# A helical minibinder against a Leptospira PF14213 domain protein

The target is a PF14213 domain protein from Leptospira, possibly a single domain of the full protein.

Target sequence: MVIPTIPIKELVPSLYCVDAEDGQKLFLLISKSFRDEKNAVTLSFEGIELITSAFLNTAIGQLYRDFSEETIKTSLKVEGMSQEDLGLLKRVVDTAKIYYKDPDRMERSLREVLGE

Starting binder sequence: GRARRILRRILRFLRRKLRELREAVEEGNEREARRIFVEMMRELEKARRILRELDEEDAEDLEAFLQLIMNLITYQYLRWIREARARR

A model of the two together, with the target as the first chain:
Amino acid sequence: MVIPTIPIKELVPSLYCVDAEDGQKLFLLISKSFRDEKNAVTLSFEGIELITSAFLNTAIGQLYRDFSEETIKTSLKVEGMSQEDLGLLKRVVDTAKIYYKDPDRMERSLREVLGE
Amino acid sequence: GRARRILRRILRFLRRKLRELREAVEEGNEREARRIFVEMMRELEKARRILRELDEEDAEDLEAFLQLIMNLITYQYLRWIREARARR
Repeated sequence: MVIPTIPIKELVPSLYCVDAEDGQKLFLLISKSFRDEKNAVTLSFEGIELITSAFLNTAIGQLYRDFSEETIKTSLKVEGMSQEDLGLLKRVVDTAKIYYKDPDRMERSLREVLGE
Repeated sequence: GRARRILRRILRFLRRKLRELREAVEEGNEREARRIFVEMMRELEKARRILRELDEEDAEDLEAFLQLIMNLITYQYLRWIREARARR
């Protein structure tokens, strides 16, 4: 079995993974692979010039809404990221796990931080 | 310090914009909601990068805190949009 690789540069031709709409496209592709094909998938960020938290939250963080940590850990691989990008991703994943355990509590926490 | 001033300014901006974002979503105006969200993320990313490059004791912790806020806002926005669409 060959684990499919999604070359992110083909999904985001600008090479700038910066907006949520591109992140949403990737999220849907990963979700389809997990649900319909029951397959692992590798994301290749080779050649990408810039990655933002907004993109990563939408593309990867959102998976924790719909899939277990075990499924994501065993089914999703990432390559071609710098150490800086891996650091952003780690924080995205950590926040997603907390957020989706109790979104109402997180909404209240956000309001308190912003002074509402 | 410079880092704390940056954080205070961005938090004031976010408080106002998050309110506007919620209102746009509640009104069903997804195009306006997206515009506001994109503006928020651009300003947050700019601030995060400035904090990352500052050579101040607190800058690293404040950068991490700012990313936490960015992440929470993103997940909250996605939830609001999803819920609003489900009601239509």

All structures and binding changes described here are computed predictions, unconfirmed by measurement.

## Helices 1 and 3 of the binder

The starting design serves as the reference. The first mutant combines Phe65→Ile and Ile73→Leu in binder helix 3, where Phe65 packs against target Val113 and Ile73 against target Leu110. Its predicted binding is much weaker than that of the reference. Ile65 finds no lasting partner, and Leu73 only grazes target Leu114. Both mutations preserve hydrophobic character, so side-chain shape and reach probably matter here.

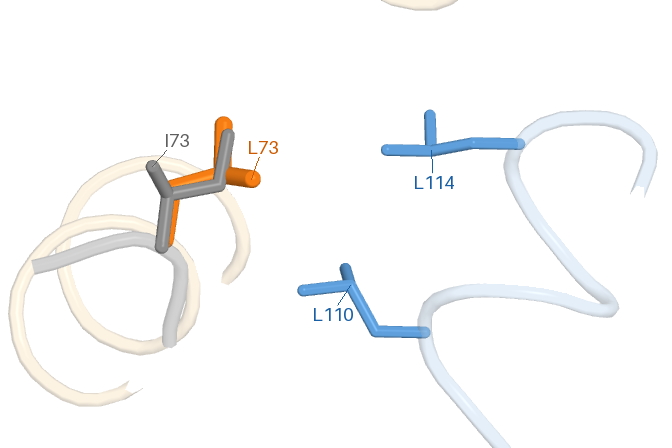
Ile73→Leu near target Leu110 and Leu114, with the old side chain in gray, the new one in orange and target residues in blue. The close-ups each come from a single predicted structure, whose polar contacts are dashed; some don't hold up in repeat predictions, and the text doesn't count them.

The next mutant pairs Arg19→Pro with Asn71→Tyr. Arg19 only brushes target Glu116, whereas Asn71 hydrogen-bonds to target Asn57, Thr95 and the backbone of Arg91. The binder is now predicted to engage the target far less readily. Tyr71 packs against target Ser53, Arg91, Val92 and Thr95 but makes none of those hydrogen bonds. Their loss is a plausible cause, although Pro19, which has no steady contact, may also distort helix 1.

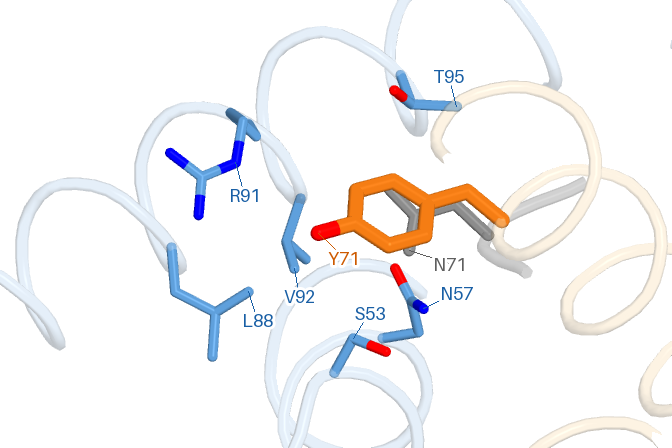
Asn71→Tyr among target Ser53, Asn57, Leu88, Arg91, Val92 and Thr95.

Leu14→Trp and Ala64→Asp replace residues that lightly touch target Leu114 and Arg91, respectively. In the prediction, the pair hurts binding. Trp14 packs on target Val113 and Asp64 forms a salt bridge with target Arg91, but binder Phe65 loses its hold on Val113. The bulky indole may simply displace a useful contact.

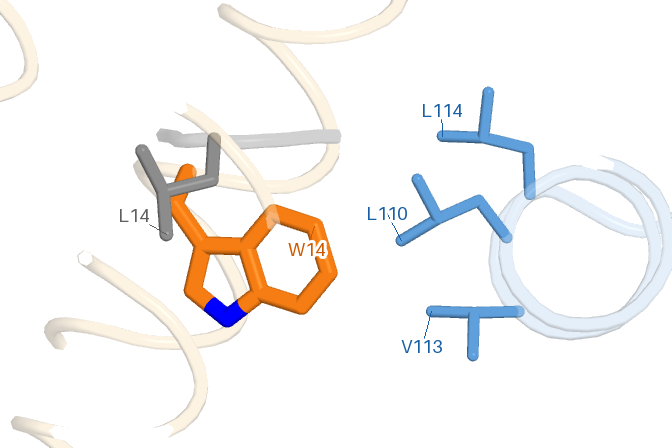
Leu14→Trp beside target Leu110, Val113 and Leu114.

## Helix 2 and the face of helix 3

Arg34→Gln and Arg48→Ala remove positive charges from binder helix 2. Arg34 forms a salt bridge with target Glu21, and Arg48 skims target Leu88. These mutations are expected to make binding much worse. Neither new residue keeps a steady contact, and binder Gln67 also slips away from target Leu88. The missing salt bridge is a likely contributor, though its effect is not isolated.

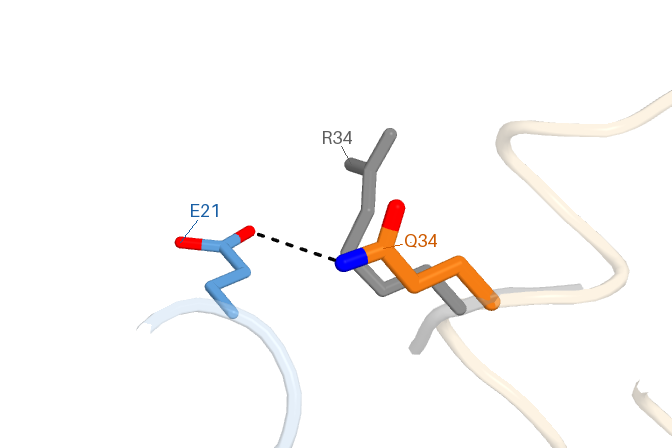
Arg34→Gln opposite target Glu21.

Tyr75→Arg is combined with Arg79→Leu. Tyr75 hydrogen-bonds to target Asn57 and the backbone of Val92 while packing among Gly61, Thr95, Ala96, Tyr99 and Tyr100. Binder Arg79 rests on target Pro103 and pairs with Asp104. Computed binding falls far below that of the reference. The mutant has no reliably placed complex, so its contacts cannot be read. Putting a charge into a largely nonpolar pocket while deleting a nearby salt bridge would plausibly be costly.

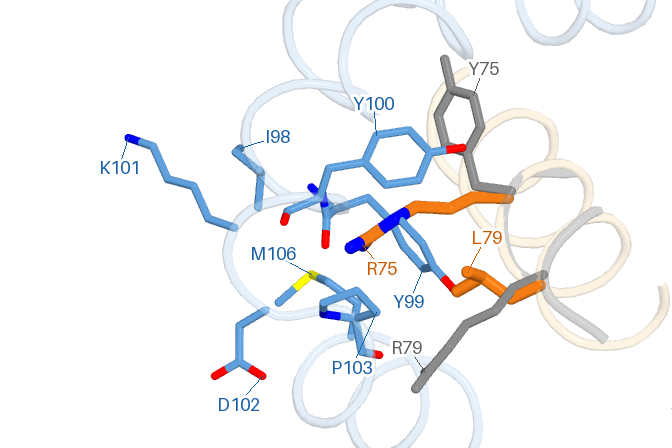
Tyr75→Arg and Arg79→Leu overlaid on the reference pose, near target Tyr99, Tyr100, Pro103 and Met106.

Met41→Arg and Thr74→Ile alter residues that pack on target Ala54 and Asn57, respectively. The binder is predicted to associate far less readily. Here too the position of the binder is uncertain. One possibility is a double mismatch, with a charge facing the target's alanine and a larger nonpolar group facing its asparagine.

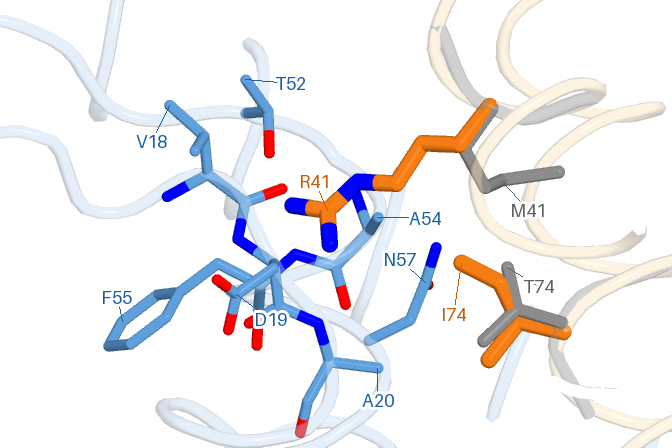
Met41→Arg and Thr74→Ile overlaid on the reference pose, near target Thr52, Ala54, Phe55 and Asn57.

Phe65→Val comes with Arg82→Gly. Phe65 covers target Val113, while Arg82 lies against target Arg65 despite their like charges. The modelled effect is a large loss of binding. Neither replacement holds a contact. Any relief of repulsion is apparently outweighed, perhaps by the lost phenyl ring or by glycine's tendency to loosen a helix.

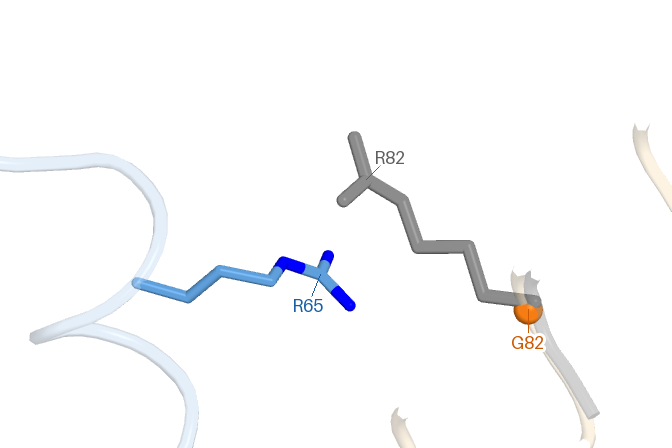
Arg82→Gly opposite target Arg65.

## Around target Asn57, Glu84 and Asp104

Arg48→Asp accompanies Arg79→Leu, changing the light contact with target Leu88 and the residue that meets target Pro103 and Asp104. The prediction is for much worse binding. Asp48 has no stable partner, and Leu79 packs on target Tyr99 and Pro103 but cannot form a salt bridge. Both mutations make the binder less positive, which probably suits it poorly to target Glu84 and Asp104.

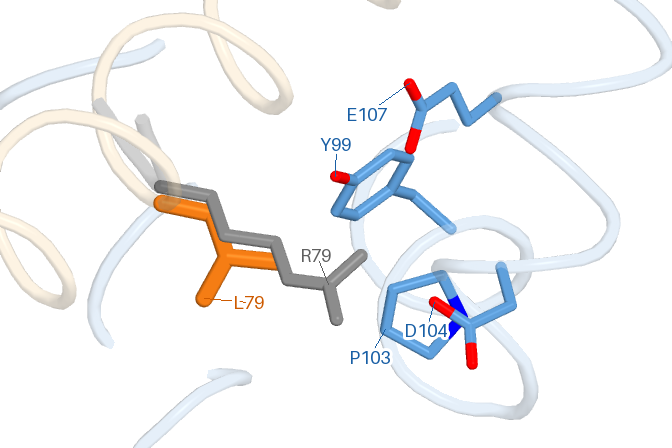
Arg79→Leu near target Tyr99, Pro103, Asp104 and Glu107.

Ala64→Gln and Thr74→Gln lengthen small side chains, the first just touching target Arg91 and the second packing on target Asn57. This mutant's predicted binding is weaker than the reference's. Gln64 makes no steady contact, while Gln74 hydrogen-bonds to target Asn57, Thr58 and the backbone of Ala54. However, binder Met41 loses its packing on Ala54, so the new bonds may come at the price of crowding helix 2.

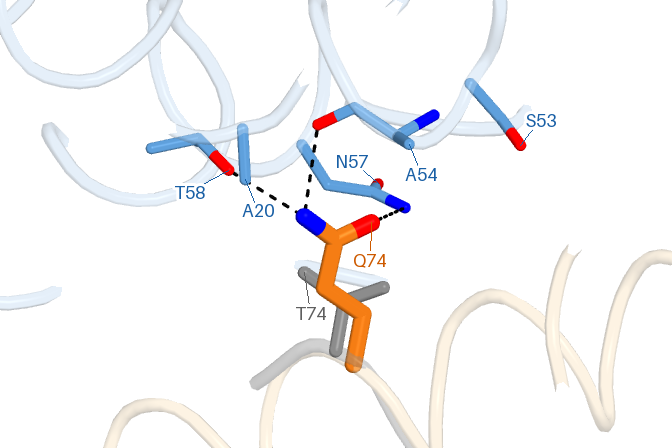
Thr74→Gln among target Ala20, Ser53, Ala54, Asn57 and Thr58.

Arg52→Glu and Arg79→His change the residues that form salt bridges with target Glu84 and Asp104. The binder is computed to bind far less readily. Glu52 loses contact, as might be expected of an acid facing an acid. His79, mostly uncharged at neutral pH, packs on target Tyr99 and Pro103 without pairing with Asp104. As with leucine, packing at position 79 appears a poor substitute for charge.

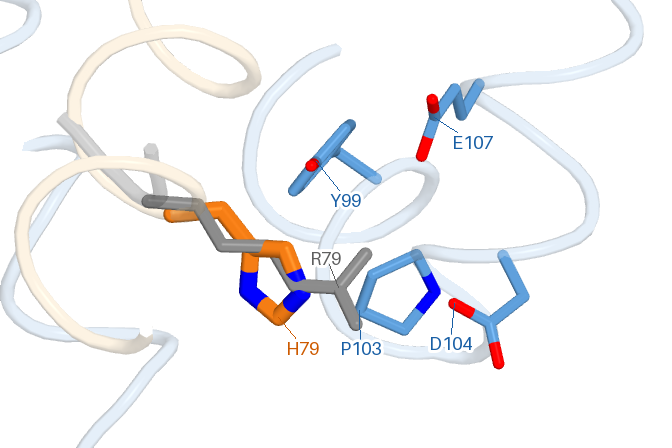
Arg79→His near target Tyr99, Pro103, Asp104 and Glu107.

Gln76→Thr is paired with Leu78→Asn. Gln76 hydrogen-bonds to target Tyr99 and packs on Glu107, while binder Leu78 lies against target Thr58 and Gln62. The change is predicted to hurt. Thr76 keeps the Glu107 contact without the hydrogen bond, and Asn78 trades packing for a hydrogen bond to Thr58. Either loss could be responsible.

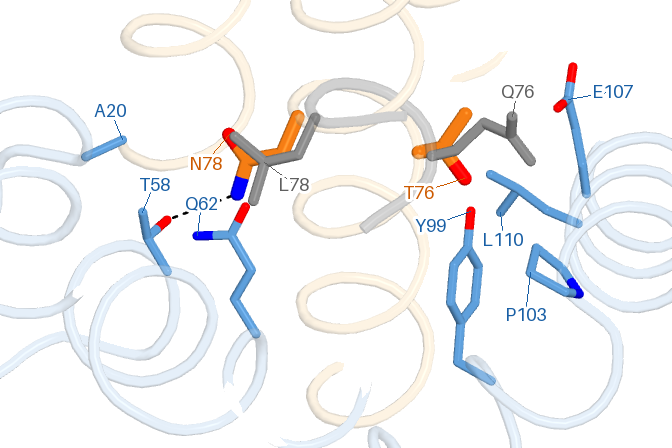
Gln76→Thr and Leu78→Asn with target Thr58, Gln62, Tyr99 and Glu107.

## Around target Tyr99 and Leu110

Arg22→Gln and Ala64→Ile act at separate sites. Arg22 forms a salt bridge with target Glu107 but sits near the like-charged Arg111, and binder Ala64 grazes target Arg91. Binding is expected to be about the same. Gln22 gives up both the attraction and the repulsion, which may cancel. Ile64 packs on Arg91 with no evident net benefit.

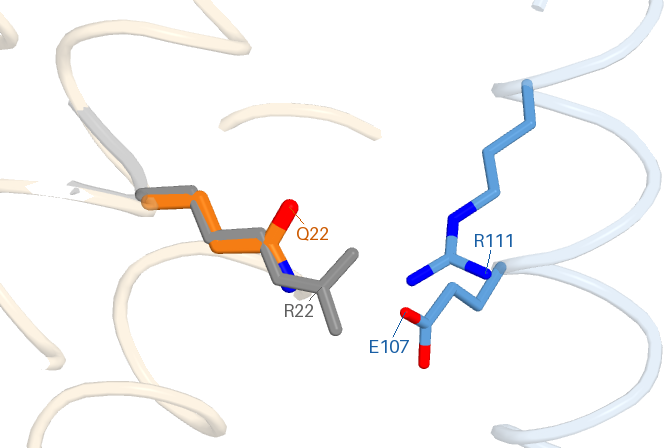
Arg22→Gln near target Glu107 and Arg111.

Leu18→Phe and Ile73→Lys replace residues that both pack on target Leu110. Predicted binding is stronger than that of the reference, and this mutant becomes the new reference. Phe18 makes no steady contact. Lys73 still packs on Leu110, as its hydrocarbon stem allows, and adds a salt bridge to target Glu116. Binder Leu72 also gains Leu110, and binder Arg79 gains a salt bridge to target Glu107. The benefit may come from this wider rearrangement and cannot be assigned to either mutation alone.

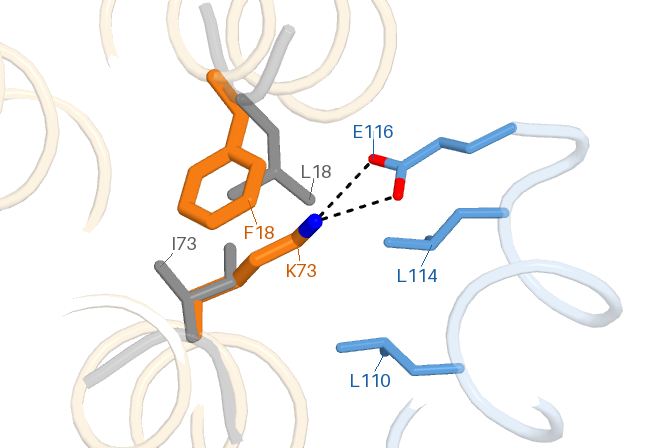
Ile73→Lys and Leu18→Phe around target Leu110, Leu114 and Glu116.

On that background, Tyr75→Leu joins Gln76→Thr. Tyr75 fills the pocket by target Ala96, Tyr99 and Tyr100 and hydrogen-bonds to Asn57 and the Val92 backbone. Binder Gln76 now only packs on target Glu107. The binder is predicted to bind more readily, so both mutations are carried into the reference. Leu75 gives up the hydrogen bonds but still packs on target Asn57, Ala96, Tyr99 and Tyr100. Thr76 retains Glu107, and binder Arg79 settles onto target Pro103.

A compact nonpolar side chain may fit this pocket more comfortably, though the two mutations share the credit. Since Thr76 is accommodated here, suspicion for the earlier loss shifts toward Leu78→Asn.

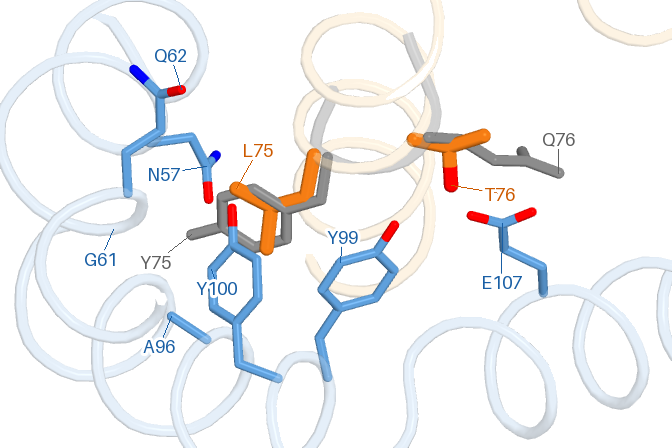
Tyr75→Leu and Gln76→Thr with target Asn57, Ala96, Tyr99, Tyr100 and Glu107.

## The margins of the interface

Val38→Asn and Met70→Ala involve little direct contact, since Val38 has no steady partner and Met70 only brushes target Ser53 and Asn57. The pair is predicted to hurt binding. Asn38 grazes target Asp19 and Glu21, and Ala70 keeps the same faint contacts as methionine. These contacts do not explain the result, although the original residues may support the binder's own fold.

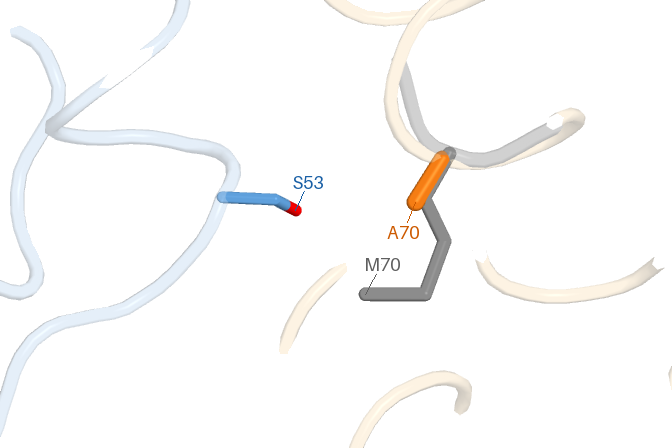
Met70→Ala beside target Ser53.

Phe65→Arg, at the contact with target Val113, is combined with Met70→Ala, at the light contact with target Ser53 and Asn57. Computed binding is much worse. Ala70 again touches only faintly, and Arg65 of the binder finds no partner. Isoleucine, valine and arginine have each lost Val113 in mutants with large predicted losses. This points to a need for the phenyl ring, although a second mutation was always present.

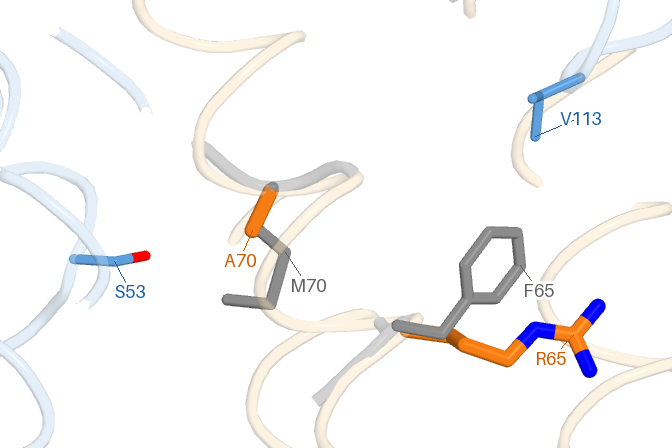
Phe65→Arg and Met70→Ala with target Val113 and Ser53.

Glu57→Pro changes a binder loop residue with no steady target contact, while Lys73→Val changes the partner of target Leu110 and Glu116. Predicted binding is on par with the reference, which is retained. Pro57 remains out of contact. Val73 keeps Leu110 but loses the salt bridge, and binder Phe18 now reaches Leu110 as well. The salt bridge therefore seems dispensable, perhaps because nearby packing or the proline compensates.

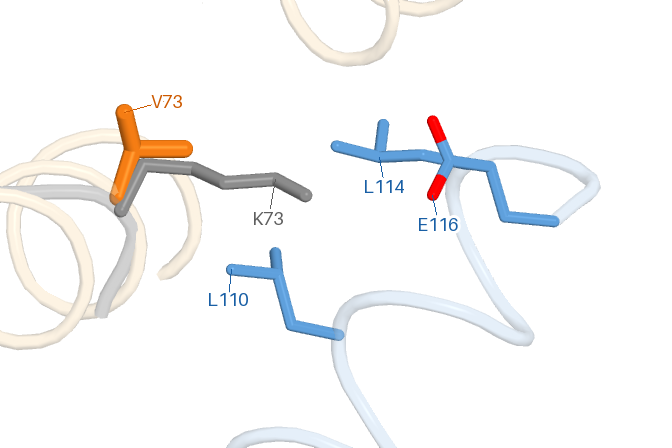
Lys73→Val near target Leu110, Leu114 and Glu116.

## The complex as a whole

The best design carries Leu18→Phe, Ile73→Lys, Tyr75→Leu and Gln76→Thr. It is predicted to bind far better than the starting design, with a confidently modelled interface.

Final binder sequence: GRARRILRRILRFLRRKFRELREAVEEGNEREARRIFVEMMRELEKARRILRELDEEDAEDLEAFLQLIMNLKTLTYLRWIREARARR

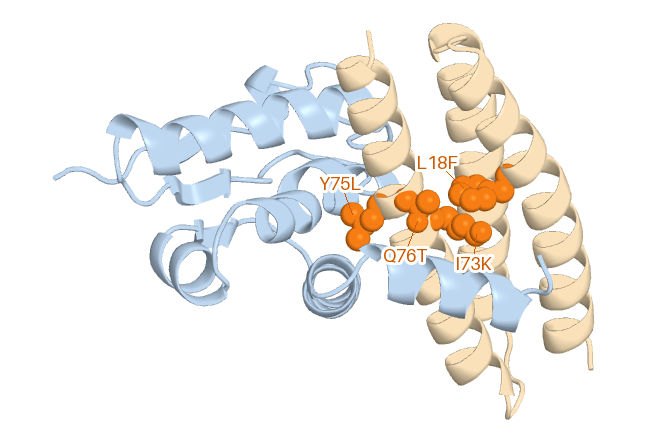
The final complex, with the target in pale blue, the binder in pale orange and side chains that differ from the start as orange spheres.

## What the target favors

With every mutation made as part of a pair, the preferences at single positions remain inferences. The predictions favor an interface carried by binder helix 3. Asn71 supplies hydrogen bonds to target Asn57, Thr95 and the Arg91 backbone, and the small Thr74 sits beside Asn57. Leucine suits the pocket facing position 75, with threonine at 76 and leucines at 72 and 78. Phe65 covers target Val113, and position 73 needs a side chain that packs on target Leu110, as lysine and valine do.

Around this center, the predictions favor arginines at binder positions 34, 52 and 79, facing target Glu21, Glu84 and Asp104. They also favor keeping Met41 against target Ala54, along with Arg48 and Met70. They disfavor removing or reversing those positive charges, placing arginine at 41, 65 or 75, enlarging 71 or 74, and adding new polar contacts at the expense of existing packing.